The starting design was a nanobody set against a largely helical face of FliS, a flagellar secretion chaperone from Desulfobulbaceae. All structures and outcomes here come from a structural model: they are plausible predictions, untested by experiment.

Target sequence: MNGYTNNYLANQVNTASPEQLMLMLYDGAVRFAALAIKAIEENDPEKRATYINKTYAILSEFSATLDYDQDAQLAENLDALYSYMQQQLMNASLKNDPEPVKEVKTMLSDLRQTWAQAIEQNKQEQQPVQEVNGTTRGKHEHHPLAVAM

Starting nanobody: QVQLVESGGGPVEAGGSLRLSCAASGRTFLIPNMAWFRQAPGKEREFLSVLIWLTGSTSIADSVKGRFTMSRDPAKITVYLQMNGLKPEDTAVYYCAARLYGTGGNPDDPSGYTDWGQGTQVTVSS

In silico complex, binder last:
């Protein structure tokens, strides 16, 4: 029934770069937040709990992977963002209110776009460097990604 | 909510420099970007620059590129506008602005910014 789709997803995950895995987690979190909103609006508490918990779990993973040694202040800011979103998810569940989940979904979409732009900029900077002017720049001048991944 | 407080304005002679500051307080972790605008008497607000907080990336309006630079203090939620080579036409009230949600839309559109400072006057004498 879903064997073909499951095999495709498993293969995609196994071959994805760390950057692509991060974006896939954001896409999943946005999708779970949307499903949670729908469950609240349809008054379906079982689906509400399922999709809020899945969104919450992805945020927990983002918090757990923060690298404070790279930039402690950025890591603290990102942790505060993830914790705020988790609190909003719990508020939505407690109050059966879709508005806090809509806020989380918007924040996740904005963060995803920011990271996607940083990833694209990093790809351009990682093109083979020619030493035309005798200056060699580092290939890893994207430390915000290193904090979040 | 967040609060934005600009400072550093004042009178300056043509050719001179000023550095404006905008300090944010409150729930500042909700700010995805901060921007500078200005408004001359009888004119609409003009976009000057935007900074994306998480990455530090900046964009400067063509009208002031080469003279104005936007930066931040990473230890504080504070942004700066360094203004060099000031001209009488730079006379305006300068505003700091922030969004709390959404990074979509055109950064030069004032209607996309949810929080504004009260502004600081810059007056450039000839």
């Amino acid at each position: 029934m879903n064997g073909y789709t499951n095999n495709y997803l498993a293969n995609q995950v196994n071959t994805a770069s760390p950057e692509q895995l991060m974006l896939m987690l954001y896409d999943g979190a946005v999708r779970f937040a949307a499903l949670a909103i729908k469950a609240i609006e349809e008054n379906d508490p079982e689906k509400r709990a399922t999709y809020i918990n899945k969104t919450y779990a992805i945020l927990s993973e983002f918090s757990a992977t923060l690298d404070y040694d790279q930039d402690a202040q950025l890591a603290e800011n990102l942790d505060a963002l993830y914790s705020y979103m988790q609190q909003q998810l719990m508020n939505a569940s407690l109050k059966n209110d879709p508005e806090p989940v809509k806020e989380v979904k918007t924040m996740l979409s904005d963060l995803r776009q920011t990271w996607a732009q940083a990833i694209e900029q990093n790809k351009q900077e990682q093109q083979p460097v020619q030493e035309v002017n005798g200056t060699t720049r580092g290939k890893h001048e994207h430390h915000p990604l290193a904090v979040a991944m | 909510q967040v609060q934005l407080v600009e400072s550093g304005g004042g009178p300056v002679e043509a050719g001179g420099s000023l550095r404006l500051s905008c300090a944010a307080s409150g729930r500042t972790f909700l700010i995805p970007n901060m921007a500078w605008f200005r408004q001359a008497p009888g004119k609409e607000r003009e976009f000057l620059s935007v900074l994306i907080w998480l990455t530090g990336s900046t964009s400067i309006a063509d009208s002031v590129k080469g003279r104005f630079t936007m930066s931040r203090d990473p230890a504080k939620i504070t942004v700066y506008l360094q203004m060099n080579g000031l001209k009488p036409e730079d006379t305006a009230v300068y505003y700091c602005a922030a969004r709390l949600y959404g990074t979509g839309g055109n950064p030069d559109d004032p209607s996309g910014y949810t929080d504004w400072g009260q502004g600081t006057q810059v007056t450039v004498s000839s």

Residues are numbered sequentially along each chain, not by an antibody scheme. In the binder's CDR1, F29 packed against target A80, L81 and Y84, and L30 also rested on Y84. L54 in CDR2 sat against target L78, T114 and W115. In CDR3, Y101 lay on target M107, and the backbone of G102 hydrogen-bonded to target D110.

## Candidate 1: positions 101 and 112

Swapping Y to W at position 101 and G to A at position 112 made predicted binding stronger. The tyrosine had packed only on target M107, whereas the broader indole also covered L81, D110, L111 and T114, plausibly burying more nonpolar surface. Binder position 112 made no steady contact either way, while binder R99 gained a salt bridge to target D110. Both swaps were carried forward.

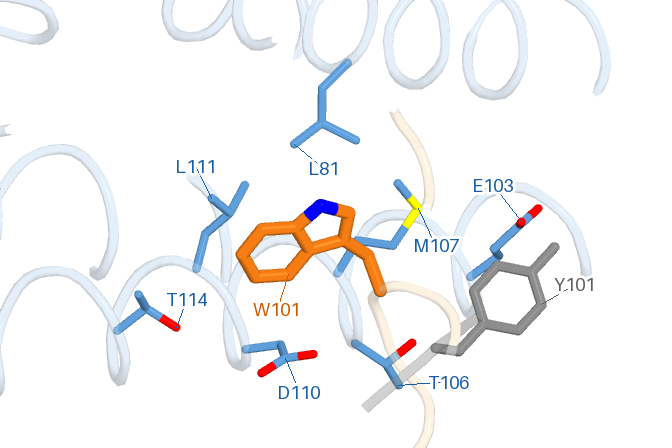
Y to W at position 101 near target L81, M107, D110, L111 and T114, with the old side chain gray, the new one orange and target residues blue. The close-ups each come from a single predicted structure, whose polar contacts are dashed; the text follows the consensus of the predictions, so the two can differ.

## Candidate 2: positions 56 and 99

With G to K at position 56 and R to Y at position 99, the design ranked lower than the best design so far. The lysine reached target D71 and P144, but the tyrosine abandoned the salt bridge to D110. A new charge pair thus did not guarantee a gain.

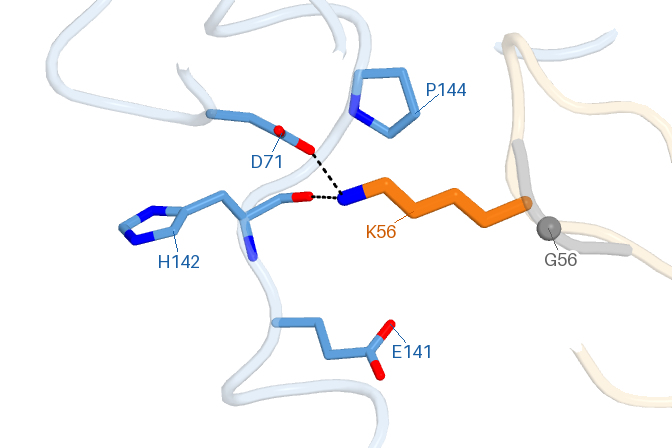
G to K at position 56, with target D71, E141, H142 and P144.

## Candidate 3: positions 53 and 99

W to P at position 53 and R to Q at position 99 were predicted to destabilize the complex severely. The model found no reliable binding arrangement. W53 had only grazed target N77, so proline may have distorted CDR2; glutamine also removed the charge that had paired with target D110.

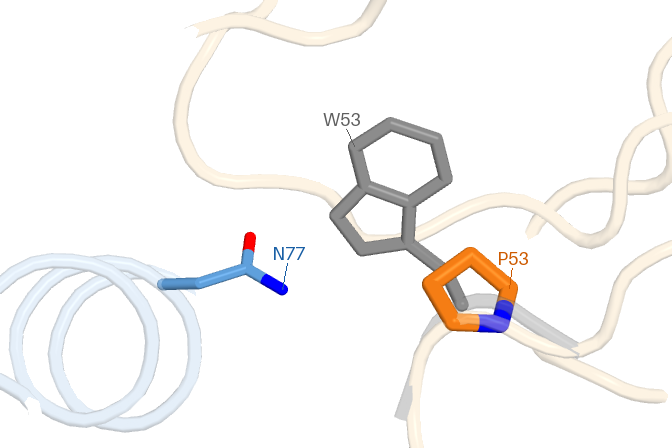
W to P at position 53 near target N77, overlaid on the earlier pose.

## Candidate 4: positions 29 and 57

Predicted binding was reduced by F to L at position 29 with S to N at position 57. Leucine kept target A80 and L81 but lost Y84, suggesting that the ring's reach mattered. The asparagine's new hydrogen bond to target Q121 apparently did not compensate.

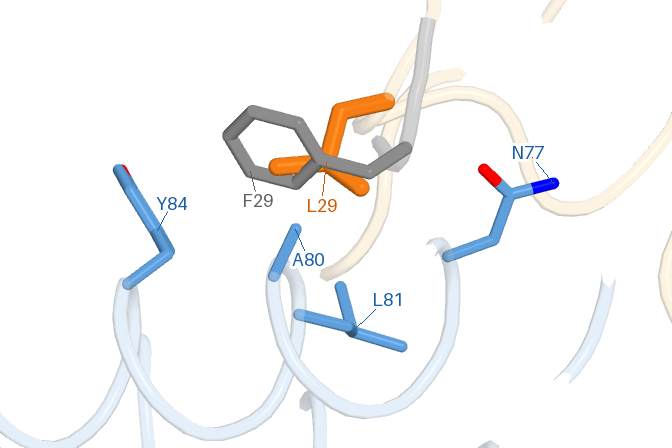
F to L at position 29, with target N77, A80, L81 and Y84.

## Candidate 5: positions 52 and 108

I to T at position 52 and D to T at position 108 were predicted to strengthen binding. T52 merely brushed target T114, and position 108 had no steady contact before or after, so the contacts left the gain unexplained. Both swaps were kept.

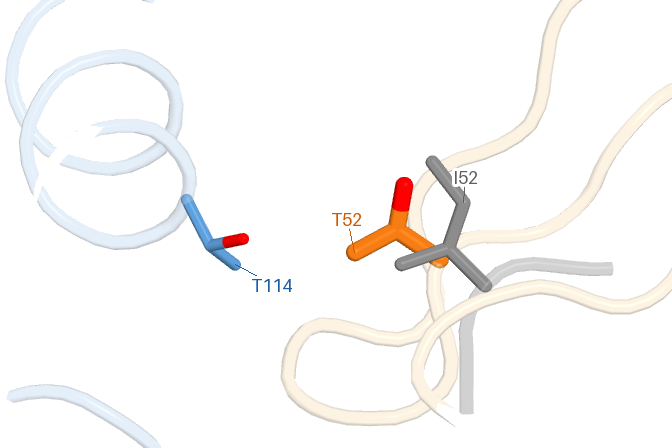
I to T at position 52, with target T114.

## Candidate 6: positions 32, 55 and 99

After P to S at position 32, T to I at position 55 and R to K at position 99, predicted binding was improved. Threonine had packed only on target P144; the larger, nonpolar isoleucine added T114, Q117 and A118, and binder S57 gained a hydrogen bond to Q117. This may have outweighed losing both the salt bridge from 99 and the light touch from 32 on target D110. The three swaps passed together into the best design so far.

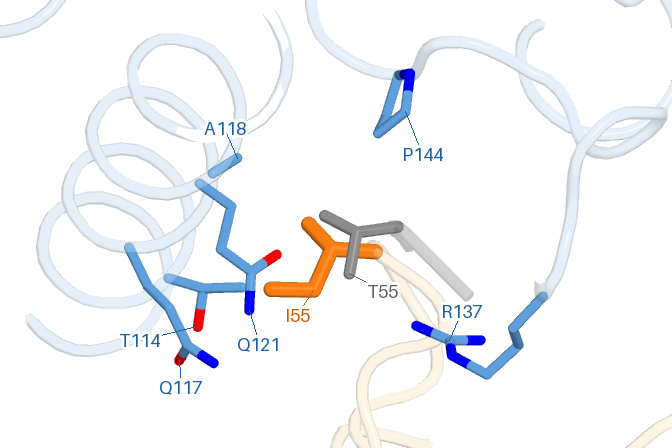
T to I at position 55, with target T114, Q117, A118, Q121, R137 and P144.

## Candidate 7: positions 29 and 56

The pairing of F to L at position 29 and G to Y at position 56 ranked lower. Leucine now held only target A80, and a backbone hydrogen bond between binder P74 and target Q73 disappeared. The tyrosine packed on target P144 and binder S57 bonded to Q121, but neither seemed to offset those losses.

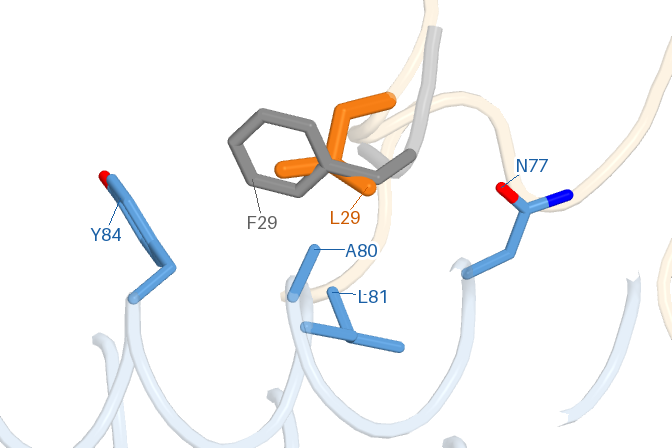
F to L at position 29, beside target N77, A80, L81 and Y84.

## Candidate 8: positions 54, 101 and 104

L to I at position 54, W to Y at position 101 and G to S at position 104 left predicted binding essentially unchanged. Isoleucine preserved the leucine's contacts and added target L74, while tyrosine retained all the tryptophan's partners except T114. Position 104 stopped grazing target D110, and binder R72 lost a salt bridge to target E141. The swaps were not kept.

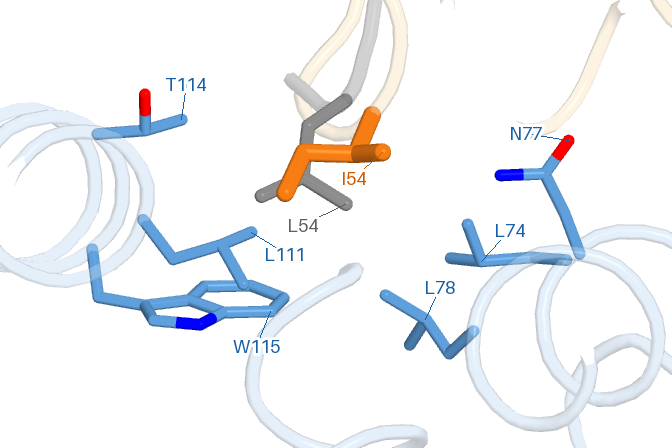
L to I at position 54, with target L74, N77, L78, L111, T114 and W115.

## Candidate 9: positions 30 and 54

Predicted binding was far weaker with L to F at position 30 and L to P at position 54. The binder shifted: F30 settled on target L74 instead of Y84, and binder F29 lost Y84 too. Proline left target L78 and W115, so both hydrophobic anchors appeared disrupted.

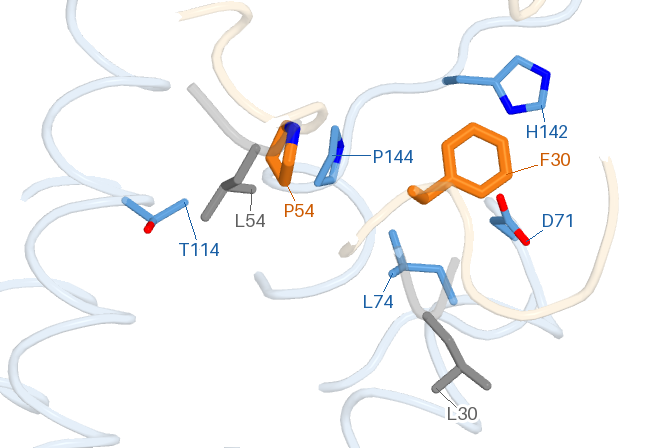
L to P at position 54 and L to F at position 30 near target D71, L74, T114 and P144, with the old binder overlaid on the new pose.

## Candidate 10: positions 30 and 54

Changing L to S at position 30 and L to F at position 54 was predicted to weaken binding greatly. The small, polar serine gave up target Y84. Phenylalanine lost target T114 but spread over L74, N77, L78, L81, L111 and W115; touching more residues did not ensure a better design.

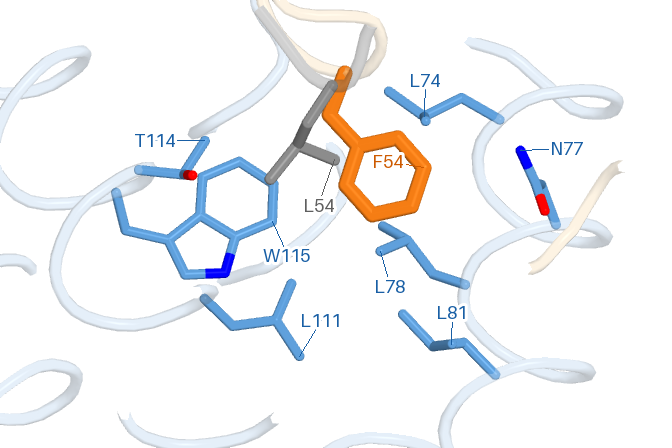
L to F at position 54, with target L74, L78, L81, L111 and W115.

## Candidate 11: positions 30, 56 and 57

L to I at position 30, G to K at position 56 and S to G at position 57 ranked much lower. The binder moved, position 30 left target Y84, and binder L54 came off L78. Lysine found no steady partner this time, and glycine lacked the hydroxyl for bonding to target Q117.

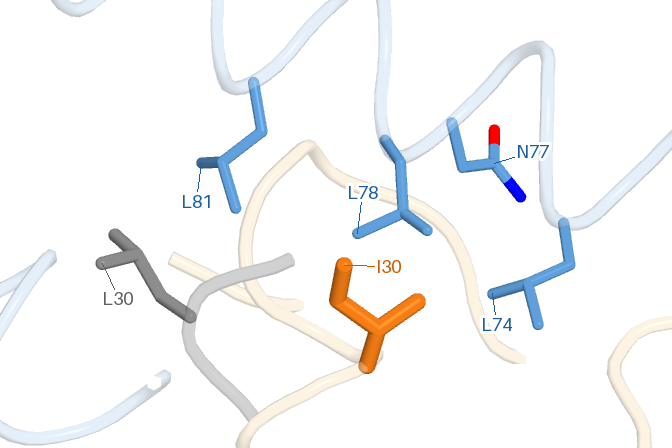
L to I at position 30 near target L74, N77, L78 and L81, with the old binder overlaid on the new pose.

## Candidate 12: positions 54 and 102

Introducing L to Y at position 54 and G to Y at position 102 sharply reduced predicted binding. No dependable placement emerged. Bulky rings may have crowded the leucine's site by target L78 and W115, or the glycine's close approach to D110.

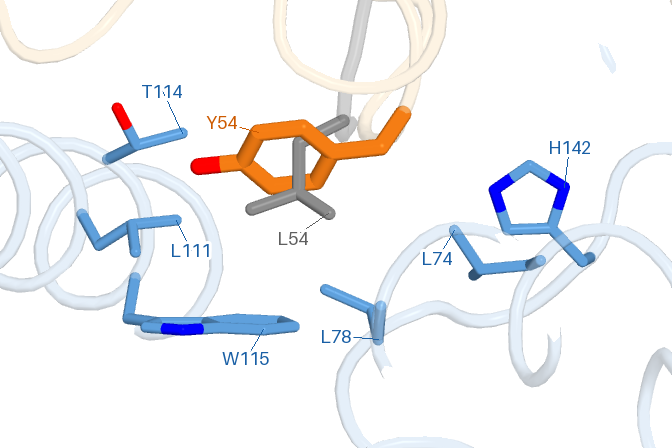
L to Y at position 54 near target L78, T114 and W115, overlaid on the earlier pose.

## Candidate 13: positions 27, 54 and 55

R to N at position 27, L to F at position 54 and I to R at position 55 were predicted to destabilize the complex strongly. Again the model could not place the binder with confidence. R27 had only skimmed target Y84, so the likelier cause was added bulk and charge where binder L54 and I55 had packed around target T114.

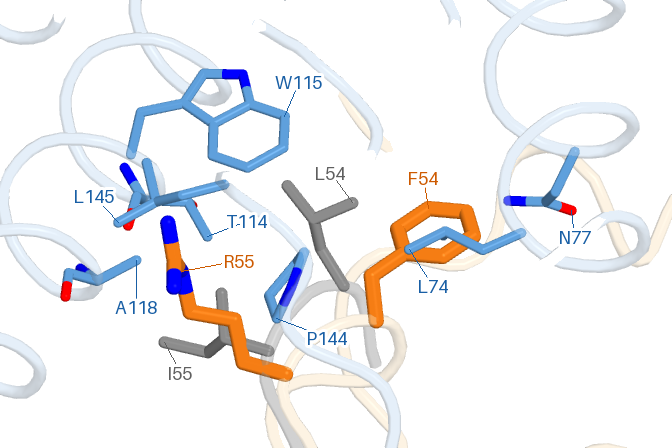
L to F at position 54 and I to R at position 55 near target T114, W115, A118 and P144, overlaid on the earlier pose.

## Candidate 14: positions 29 and 56

With F to G at position 29 and G to F at position 56, predicted binding was much weaker. Removing the ring at 29 erased its packing on target A80, L81 and Y84, while the ring at 56 only brushed R137, E141 and P144. Binder R72 and P74 also lost their polar links to the target.

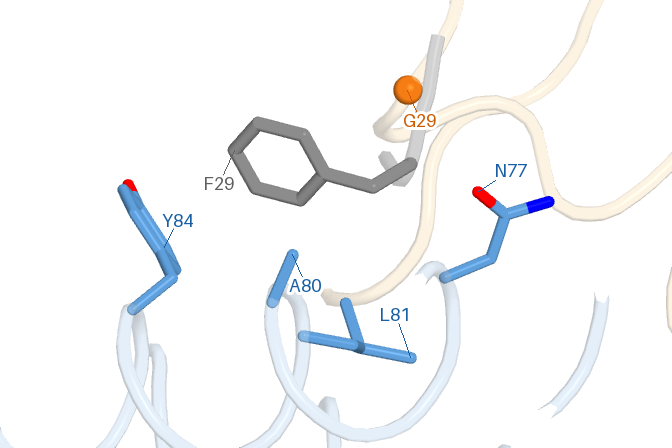
F to G at position 29, with target N77, A80, L81 and Y84.

## Candidate 15: positions 30, 102 and 103

The design ranked far lower after L to V at position 30, G to N at position 102 and T to R at position 103. The shorter valine missed target Y84. Asparagine traded the backbone bond to target D110 for a hydrogen bond to E103 and packing on E103 and M107. Despite its charge, arginine only grazed target T106 and D110.

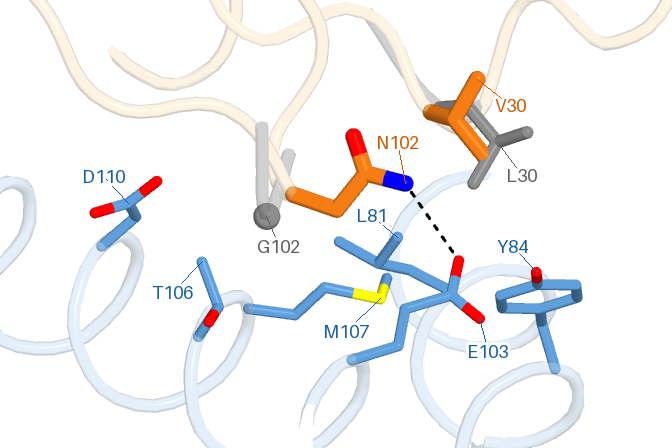
G to N at position 102 and L to V at position 30, with target Y84, E103, M107 and D110.

## Candidate 16: positions 101 and 114

Predicted binding stayed about the same with W to Y at position 101 and T to D at position 114. Binder position 114 had no steady contact in either form. Tyrosine again covered target L81, M107, D110 and L111, suggesting that either ring sufficed in this background. Neither swap was retained.

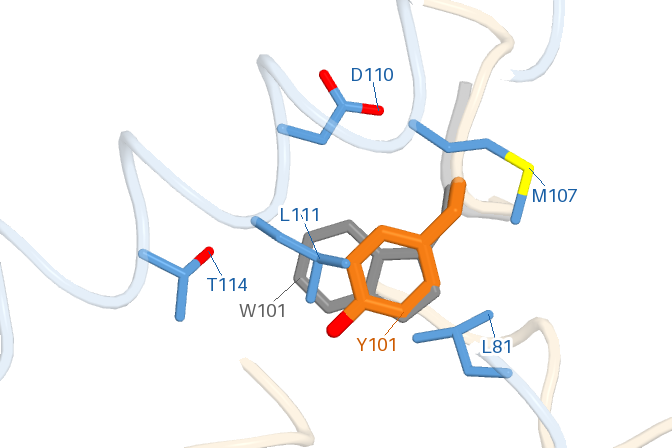
W to Y at position 101, with target L81, M107, D110, L111 and T114.

## Candidate 17: positions 29 and 54

F to N at position 29 and L to T at position 54 were predicted to weaken binding markedly. Asparagine lost target Y84 and threonine lost L78 and W115, each making only glancing contacts. These smaller, polar side chains probably covered the hydrophobic patches poorly.

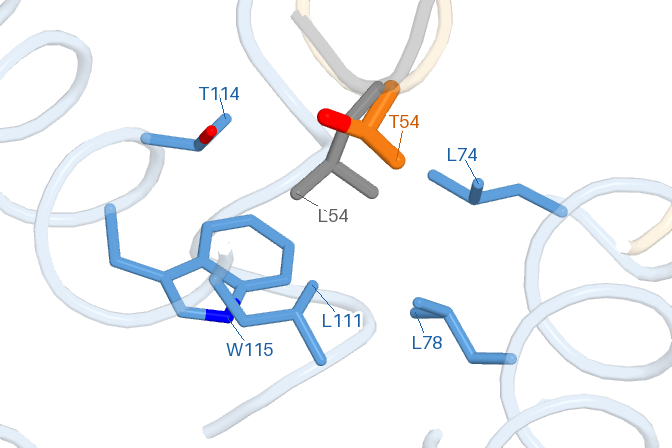
L to T at position 54, with target L74, L78, L111, T114 and W115.

## Candidate 18: positions 56 and 101

G to N at position 56 with W to G at position 101 ranked much lower. Asparagine made no steady contact, and glycine barely reached target M107 and D110. Binder L54 also lost target T114 and W115, although I55 picked up W115, hinting that the ring had supported neighbouring packing.

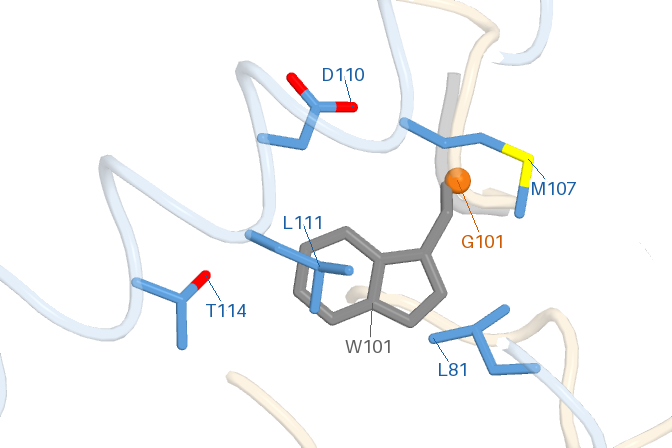
W to G at position 101, with target L81, M107, D110, L111 and T114.

## What the predictions favor

Candidate 6 was the best overall, ranking far higher than the start, with a confidently predicted interface. It carried S32, T52, I55, K99, W101, T108 and A112.

Final nanobody: QVQLVESGGGPVEAGGSLRLSCAASGRTFLISNMAWFRQAPGKEREFLSVLTWLIGSTSIADSVKGRFTMSRDPAKITVYLQMNGLKPEDTAVYYCAAKLWGTGGNPTDPSAYTDWGQGTQVTVSS

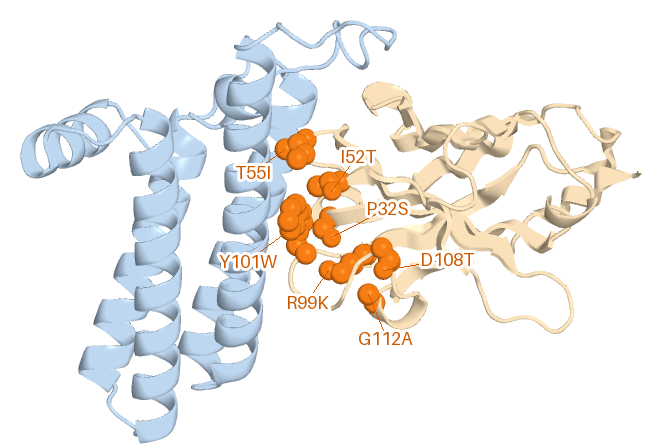
The final complex, with the target pale blue, the binder pale orange and side chains that differ from the start as orange spheres.

Because swaps always came in groups, individual preferences remain inferences. The predictions favored a mainly hydrophobic interface: phenylalanine at binder position 29 and leucine at 30 against the target's Y84 patch, leucine or isoleucine at 54 against L78 and W115, isoleucine at 55 against T114, Q117, A118 and P144, and tryptophan or tyrosine at 101 over L81, M107 and L111. Polar support came from binder G102, S57, R72 and P74, paired respectively with target D110, Q117, E141 and Q73.

The predictions argued against shrinking 29 or 101, replacing L30 or G102, and putting proline, threonine or an aromatic at 54. No candidate with a side chain at 56 ranked higher, and new polar contacts did not make up for lost hydrophobic packing.